Interviewer: The C-terminal domain of Sphingomonas TonB mixes greasy side chains with charged and polar ones. How can a minibinder cover the former without burying the latter unpaired?

The target sequence: MSSLAALLLIQATPLAPVPPPSAVALDLARMPPLPWRTPPRVPGDAAYFLAREVAAGRCPLLRPPVALEFAVLVQDGAVRAVKPLAIDCVTVEQYGAGIISTLARKNLRRTAAGWYRARLVVPAPR

The starting binder: DEDEEEEEEFSFAEIFEKVWNKLEDPIEKYREYTGDPSDYKEYVYDVLNDGWFEEMDKLLEEEEE

Backbone model:
Amino acid sequence: MSSLAALLLIQATPLAPVPPPSAVALDLARMPPLPWRTPPRVPGDAAYFLAREVAAGRCPLLRPPVALEFAVLVQDGAVRAVKPLAIDCVTVEQYGAGIISTLARKNLRRTAAGWYRARLVVPAPR
Amino acid sequence: DEDEEEEEEFSFAEIFEKVWNKLEDPIEKYREYTGDPSDYKEYVYDVLNDGWFEEMDKLLEEEEE
């Protein structure tokens, strides 16, 4: 009648550089650039998407060109998180985060675990 | 001049809308969330990431017979 669950607590290992706390308080200048194998190109419909979001009133302060910036967590050679820098427009923030995670699929050079910065610029309409 | 493109670009806006609509009212869930706003954004990112991979895998299946 002994039921001891032996919980072996793994001691905290030394951690990578301090992760950013939130999209609002990102310190991207301290992060190395994400090491792309093939540099990303801005999607052809990005200017259209931004214009729609502005016209719908969801992004009232955005004016192209808009720099979208991200903190990207890499672990085991893969993207584990993408945190967009807040620009007061959740839809465009998440649209950009989705693009970053997609374009990074199997597209990073060998990378140490940690936080990296990435950037996309949505151009003015032609 | 000739333009040579490796592949045609996907319509990321259309993919975003499909994936975004899988989230049940993400704006309302964001307003209900009382924790750190970055935690909710990570939740939205996880759902978007899974949805992005699903839609991208469908588009890439055109390589099969």

Designer: Every structure and outcome here is computed, not measured. Each trial makes swaps in the reference, the best binder so far. The starting design has no reliably predicted placement on the target.

Interviewer: Does E5I+L48F+N49F improve predicted binding?

Designer: Yes, it improves, and this becomes the reference. A pose emerges with binder F48 against target Q94, and binder F49 on the target's strand at R80, A81 and V82. Binder I5 finds no lasting partner. The helix 3 rings plausibly anchor the complex, though no swap is tested alone.

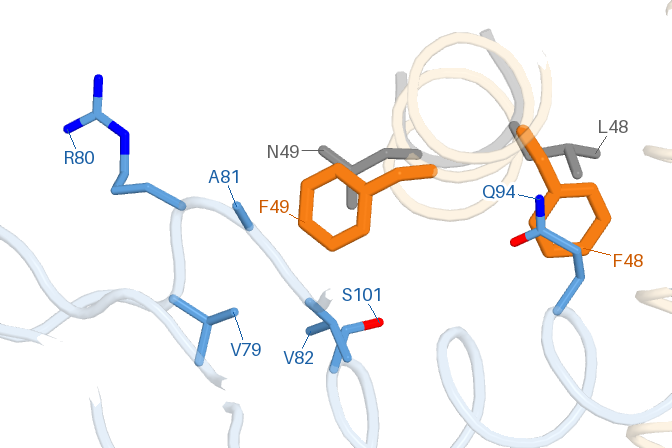
N49F and L48F near target R80, A81, V82 and Q94, with old side chains gray, new ones orange and target residues blue. Only one of the repeated predictions is pictured each time, with dashes for its possible hydrogen bonds; only those that persist from model to model count as bonds in the text.

Interviewer: Would F16N+E42D be an upgrade?

Designer: No, a large predicted downgrade, with no dependable pose. Binder F16, in helix 2, had rested on target F49, T91 and Y95, a patch that small, polar asparagine probably covers poorly. Shortening binder E42 could also break its salt bridge to target K83.

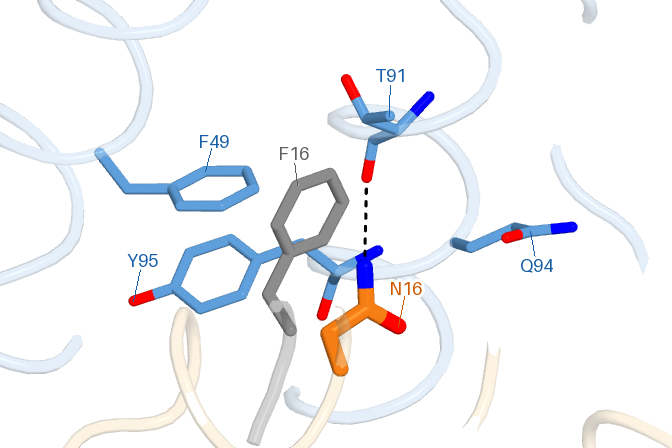
F16N beside target F49, T91, Q94 and Y95.

Interviewer: How does Y45D compare in affinity?

Designer: It is predicted to outperform the reference, and replaces it. Both side chains touch target P84, but tyrosine hydrogen-bonds to target E93, aspartate to Q94. Binder K41 leaves target V90 for A86 and the P84 backbone, while binder W20 gains V90. The smaller residue may let its neighbours settle.

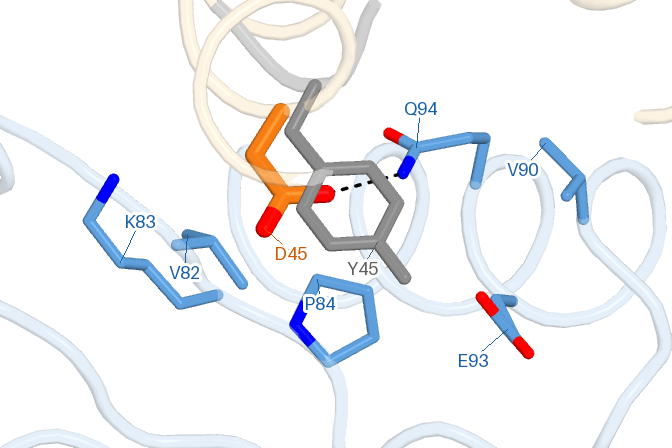
Y45D among target P84, E93 and Q94.

Interviewer: What is the net effect of Y43W+D57E?

Designer: A heavy loss in modelled binding, leaving the placement uncertain. Binder Y43 had no regular target partner, while binder D57 paired with target R105. Glutamate keeps that charge, so the contacts don't readily explain this.

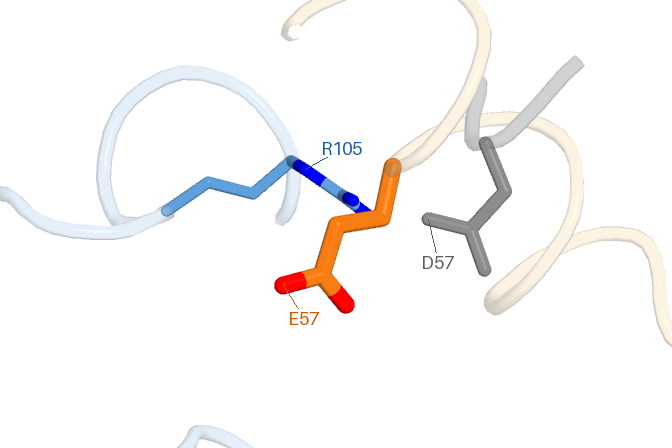
D57E beside target R105.

Interviewer: Is E42H+D45Y+L60I harmful or helpful?

Designer: Very harmful, by prediction. Binder H42 loses glutamate's faint contacts, and I60 meets target R105 as leucine did. The restored tyrosine bonds to target E93 again, while binder K41 loses target P84 and A86, and binder F49 loses V79. That partly reverses the Y45D rearrangement, though the other swaps may contribute.

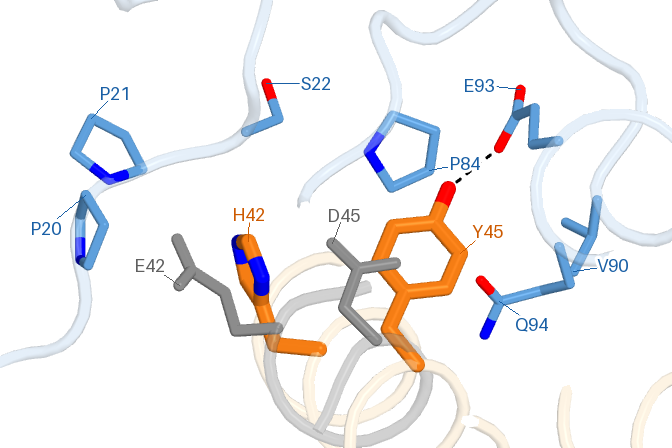
D45Y and E42H near target P21, P84, E93 and Q94.

Interviewer: Does V44L undermine the reference?

Designer: No, it keeps pace in the prediction, and the reference stays. Binder V44 sits against target Q94, whereas leucine only grazes V90 and Q94, and binder F16 loses Q94. The extra carbon apparently buys nothing.

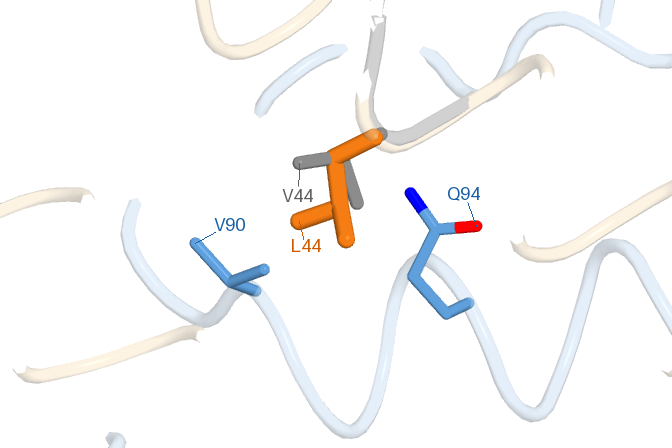
V44L beside target V90 and Q94.

Interviewer: Does E6Q+F12E bind better?

Designer: No, predicted binding declines sharply, and no trustworthy pose remains. Binder E6 had no stable contact, but F12, in helix 2, nestled against target P43, I99 and T102. Putting a charge on that largely nonpolar patch is the likelier cause.

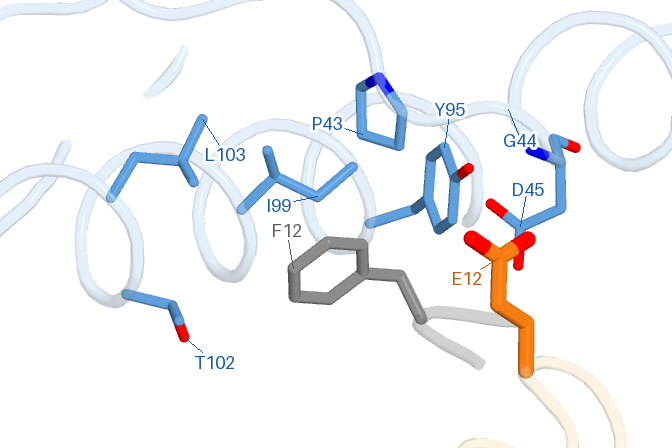
F12E near target P43, I99 and T102.

Interviewer: Suppose someone swaps in D1L+D45L+F48T. An upgrade?

Designer: No, a steep downgrade in the model, which cannot place the binder with confidence. Binder D1 was uninvolved, but D45 and F48 both engaged target Q94. Leucine cannot make aspartate's hydrogen bond, and threonine lacks the ring's breadth, so either loss could matter.

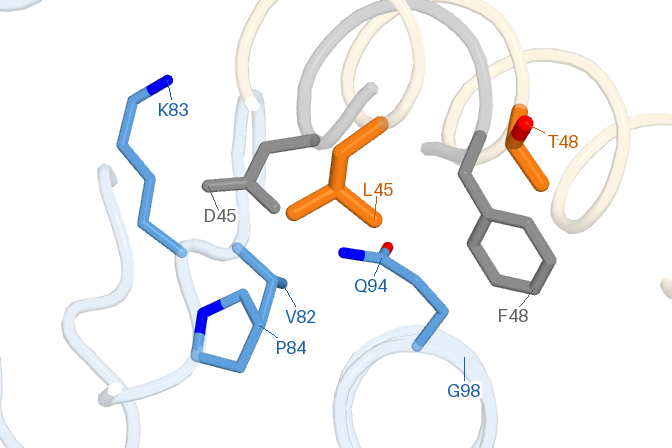
D45L and F48T near target P84 and Q94.

Interviewer: How does S38E+F53E measure up?

Designer: It beats the reference in predicted affinity and is carried forward. Binder F53 merely leaned on target R105; glutamate forms a salt bridge with it and hydrogen-bonds to target S101. Binder E38, previously a serine without steady contacts, just brushes target S22, so charge pairing at R105 seems the stronger explanation.

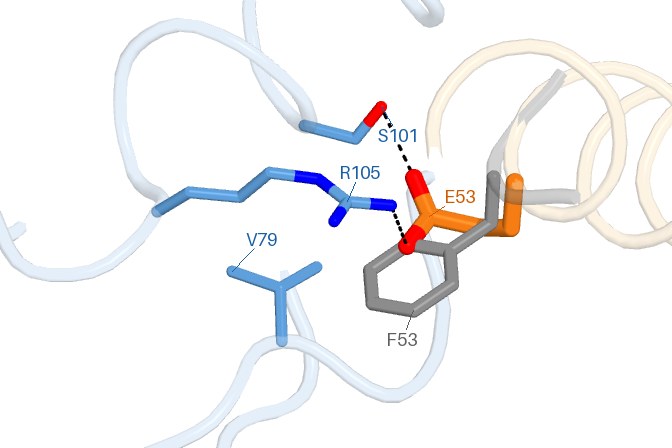
F53E beside target S101 and R105.

Interviewer: What does D46K+M56Q+D57T do on balance?

Designer: A net loss in computed binding. Binder D46 and D57 give up salt bridges to target K83 and R105, and binder E53 loses target S101. Binder Q56 adds a hydrogen bond to target T102, which methionine only touched, and binder E42 picks up K83, but these apparently don't compensate.

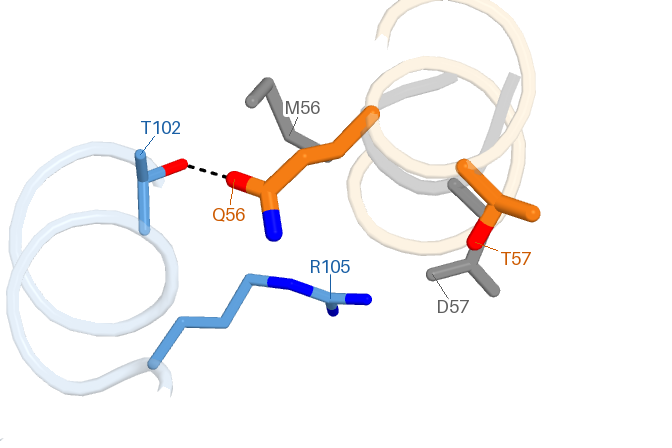
M56Q and D57T near target T102 and R105.

Interviewer: Does F12S help or harm?

Designer: It greatly harms predicted binding, and the pose shifts. The ring covered target P43, Y95, I99 and T102; serine only skims T102 and L103. Backbone hydrogen bonds from binder residues 12 and 13 to target D45 vanish, and binder F16 loses target T91 and Q94. Despite new contacts elsewhere, this lone swap suggests the ring seats helix 2.

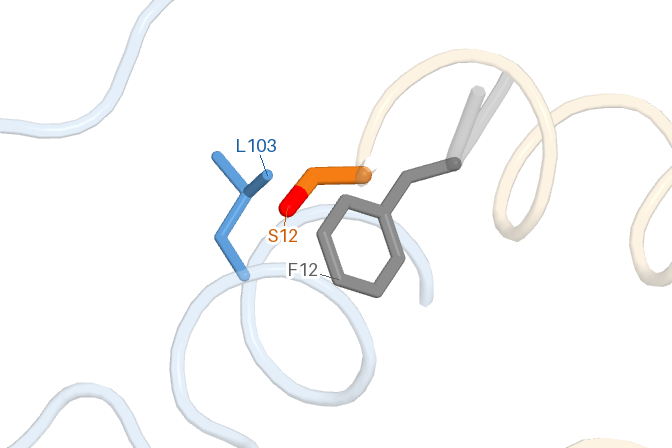
F12S near target L103.

Interviewer: Does F49M+W52Y undercut what already works?

Designer: Yes, predicted binding weakens. Binder M49 keeps the strand contacts from target V79 to V82. Binder W52 lay over target G98, hydrogen-bonding to its backbone and to T102; tyrosine still covers G98 but bonds to the Q94 backbone instead. Binder E53 also loses target S101 and R105. The larger indole may fit the exposed glycine surface better, but the swaps aren't separated.

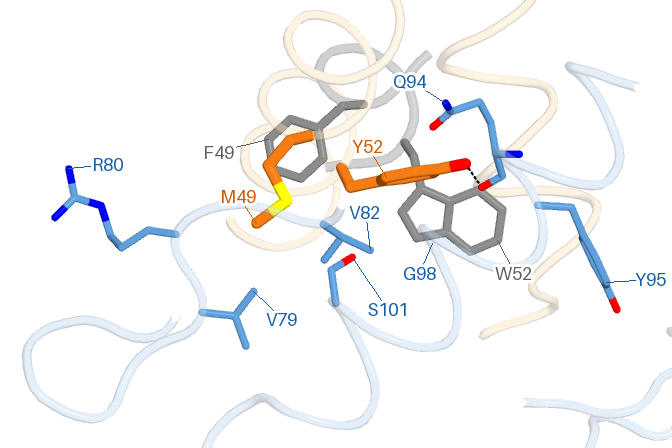
F49M and W52Y near target V79, V82, Q94 and G98.

Interviewer: Does E42R+E53D strengthen binding?

Designer: No, it is predicted to be on a par, so the reference stands. Binder position 42 goes from no steady contact to glancing off target K83. Binder D53 loses target S101 but keeps the R105 salt bridge and adds a backbone hydrogen bond there. Either acid seems to serve.

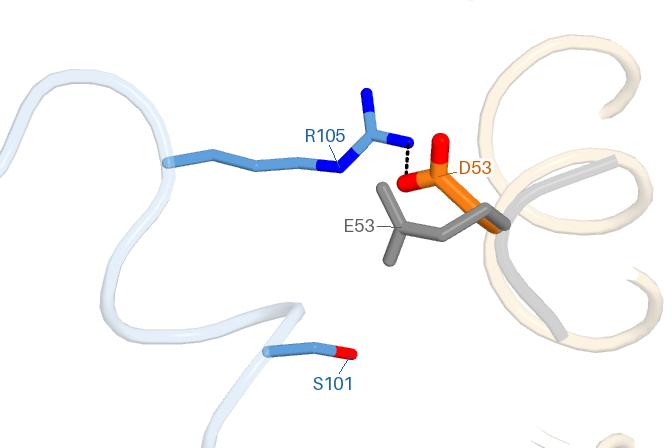
E53D beside target S101 and R105.

Interviewer: Would F12I+F16L be a step up?

Designer: No, a long step down in the prediction, with no convincing pose. These binder rings spanned target P43, F49, Y95 and I99. Both replacements are hydrophobic, so greasiness alone looks insufficient; size or flat aromatic shape probably matters at one or both positions.

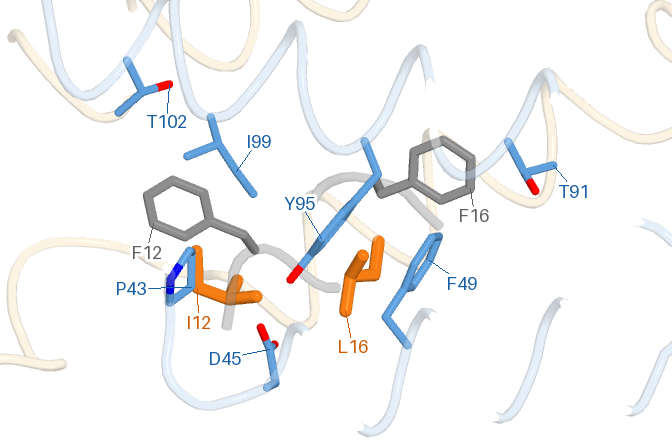
F12I and F16L near target P43, F49, Y95 and I99.

Interviewer: Where does E9Q+E53P stand against the reference?

Designer: It falls far short in predicted affinity, and the pose becomes unreliable. Binder E9, in a loop, held no lasting contact. Proline removes the acid that engaged target S101 and R105, and lacks the backbone NH needed within a helix, so it may also distort helix 3.

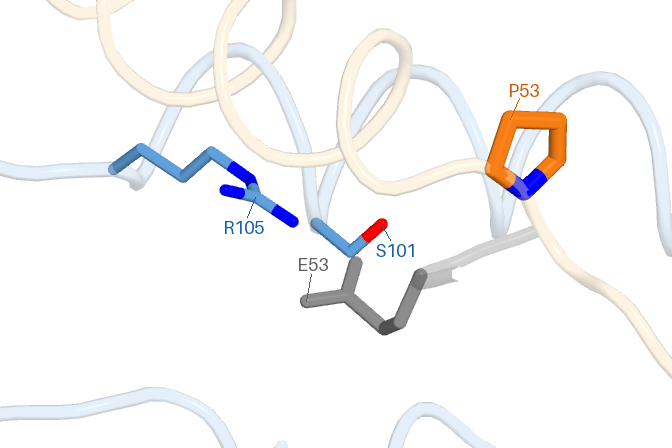
E53P beside target S101 and R105.

Interviewer: What is the overall effect of E8I+E17Y+D25P?

Designer: A net gain in predicted binding, making this the reference. Binder E17 had a salt bridge to target R52; tyrosine instead lies against target F49, R52 and E53, hydrogen-bonding to the last. Binder A13 also gains target F49. Binder positions 8 and 25 have no steady contacts before or after, so the tyrosine's broader coverage is the likely, unproven cause.

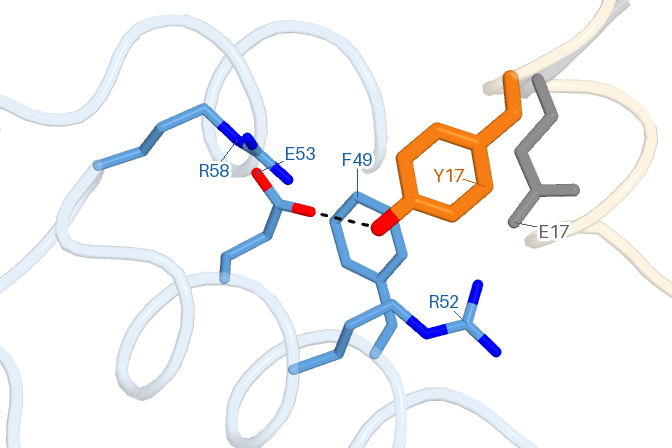
E17Y beside target F49, R52 and E53.

Interviewer: Which design comes out best?

Designer: That one, combining E5I+L48F+N49F, Y45D, S38E+F53E and E8I+E17Y+D25P. Its interface is confidently modelled, and its predicted binding far exceeds the start's.

Its sequence: DEDEIEEIEFSFAEIFYKVWNKLEPPIEKYREYTGDPEDYKEYVDDVFFDGWEEEMDKLLEEEEE

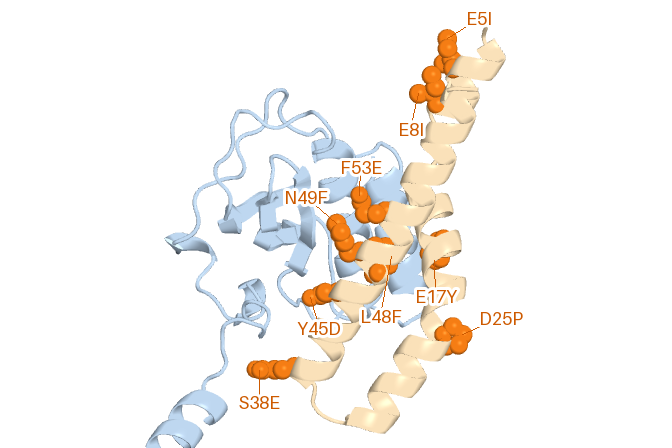
The final complex, with the target pale blue, the binder pale orange and side chains differing from the start as orange spheres.

Interviewer: So what does this target want from a binder?

Designer: The predictions favor aromatic rings supported by well-placed acids. On binder helix 2, F12 covers target P43 and I99, F16 and Y17 share target F49, and W20 reaches target V90. On helix 3, binder F48 meets target Q94, binder F49 covers the strand, and W52 lies over target G98. Binder D45 hydrogen-bonds to target Q94, D46 pairs with target K83, and acids at binder 53 and 57 pair with target R105.

The predictions argue against shrinking or charging the ring at binder 12 and prefer aspartate to tyrosine at 45. With less certainty, since those swaps came in groups, they discourage replacing the rings at 16, 48, 49 and 52, removing the acids facing target K83 and R105, or putting proline inside helix 3.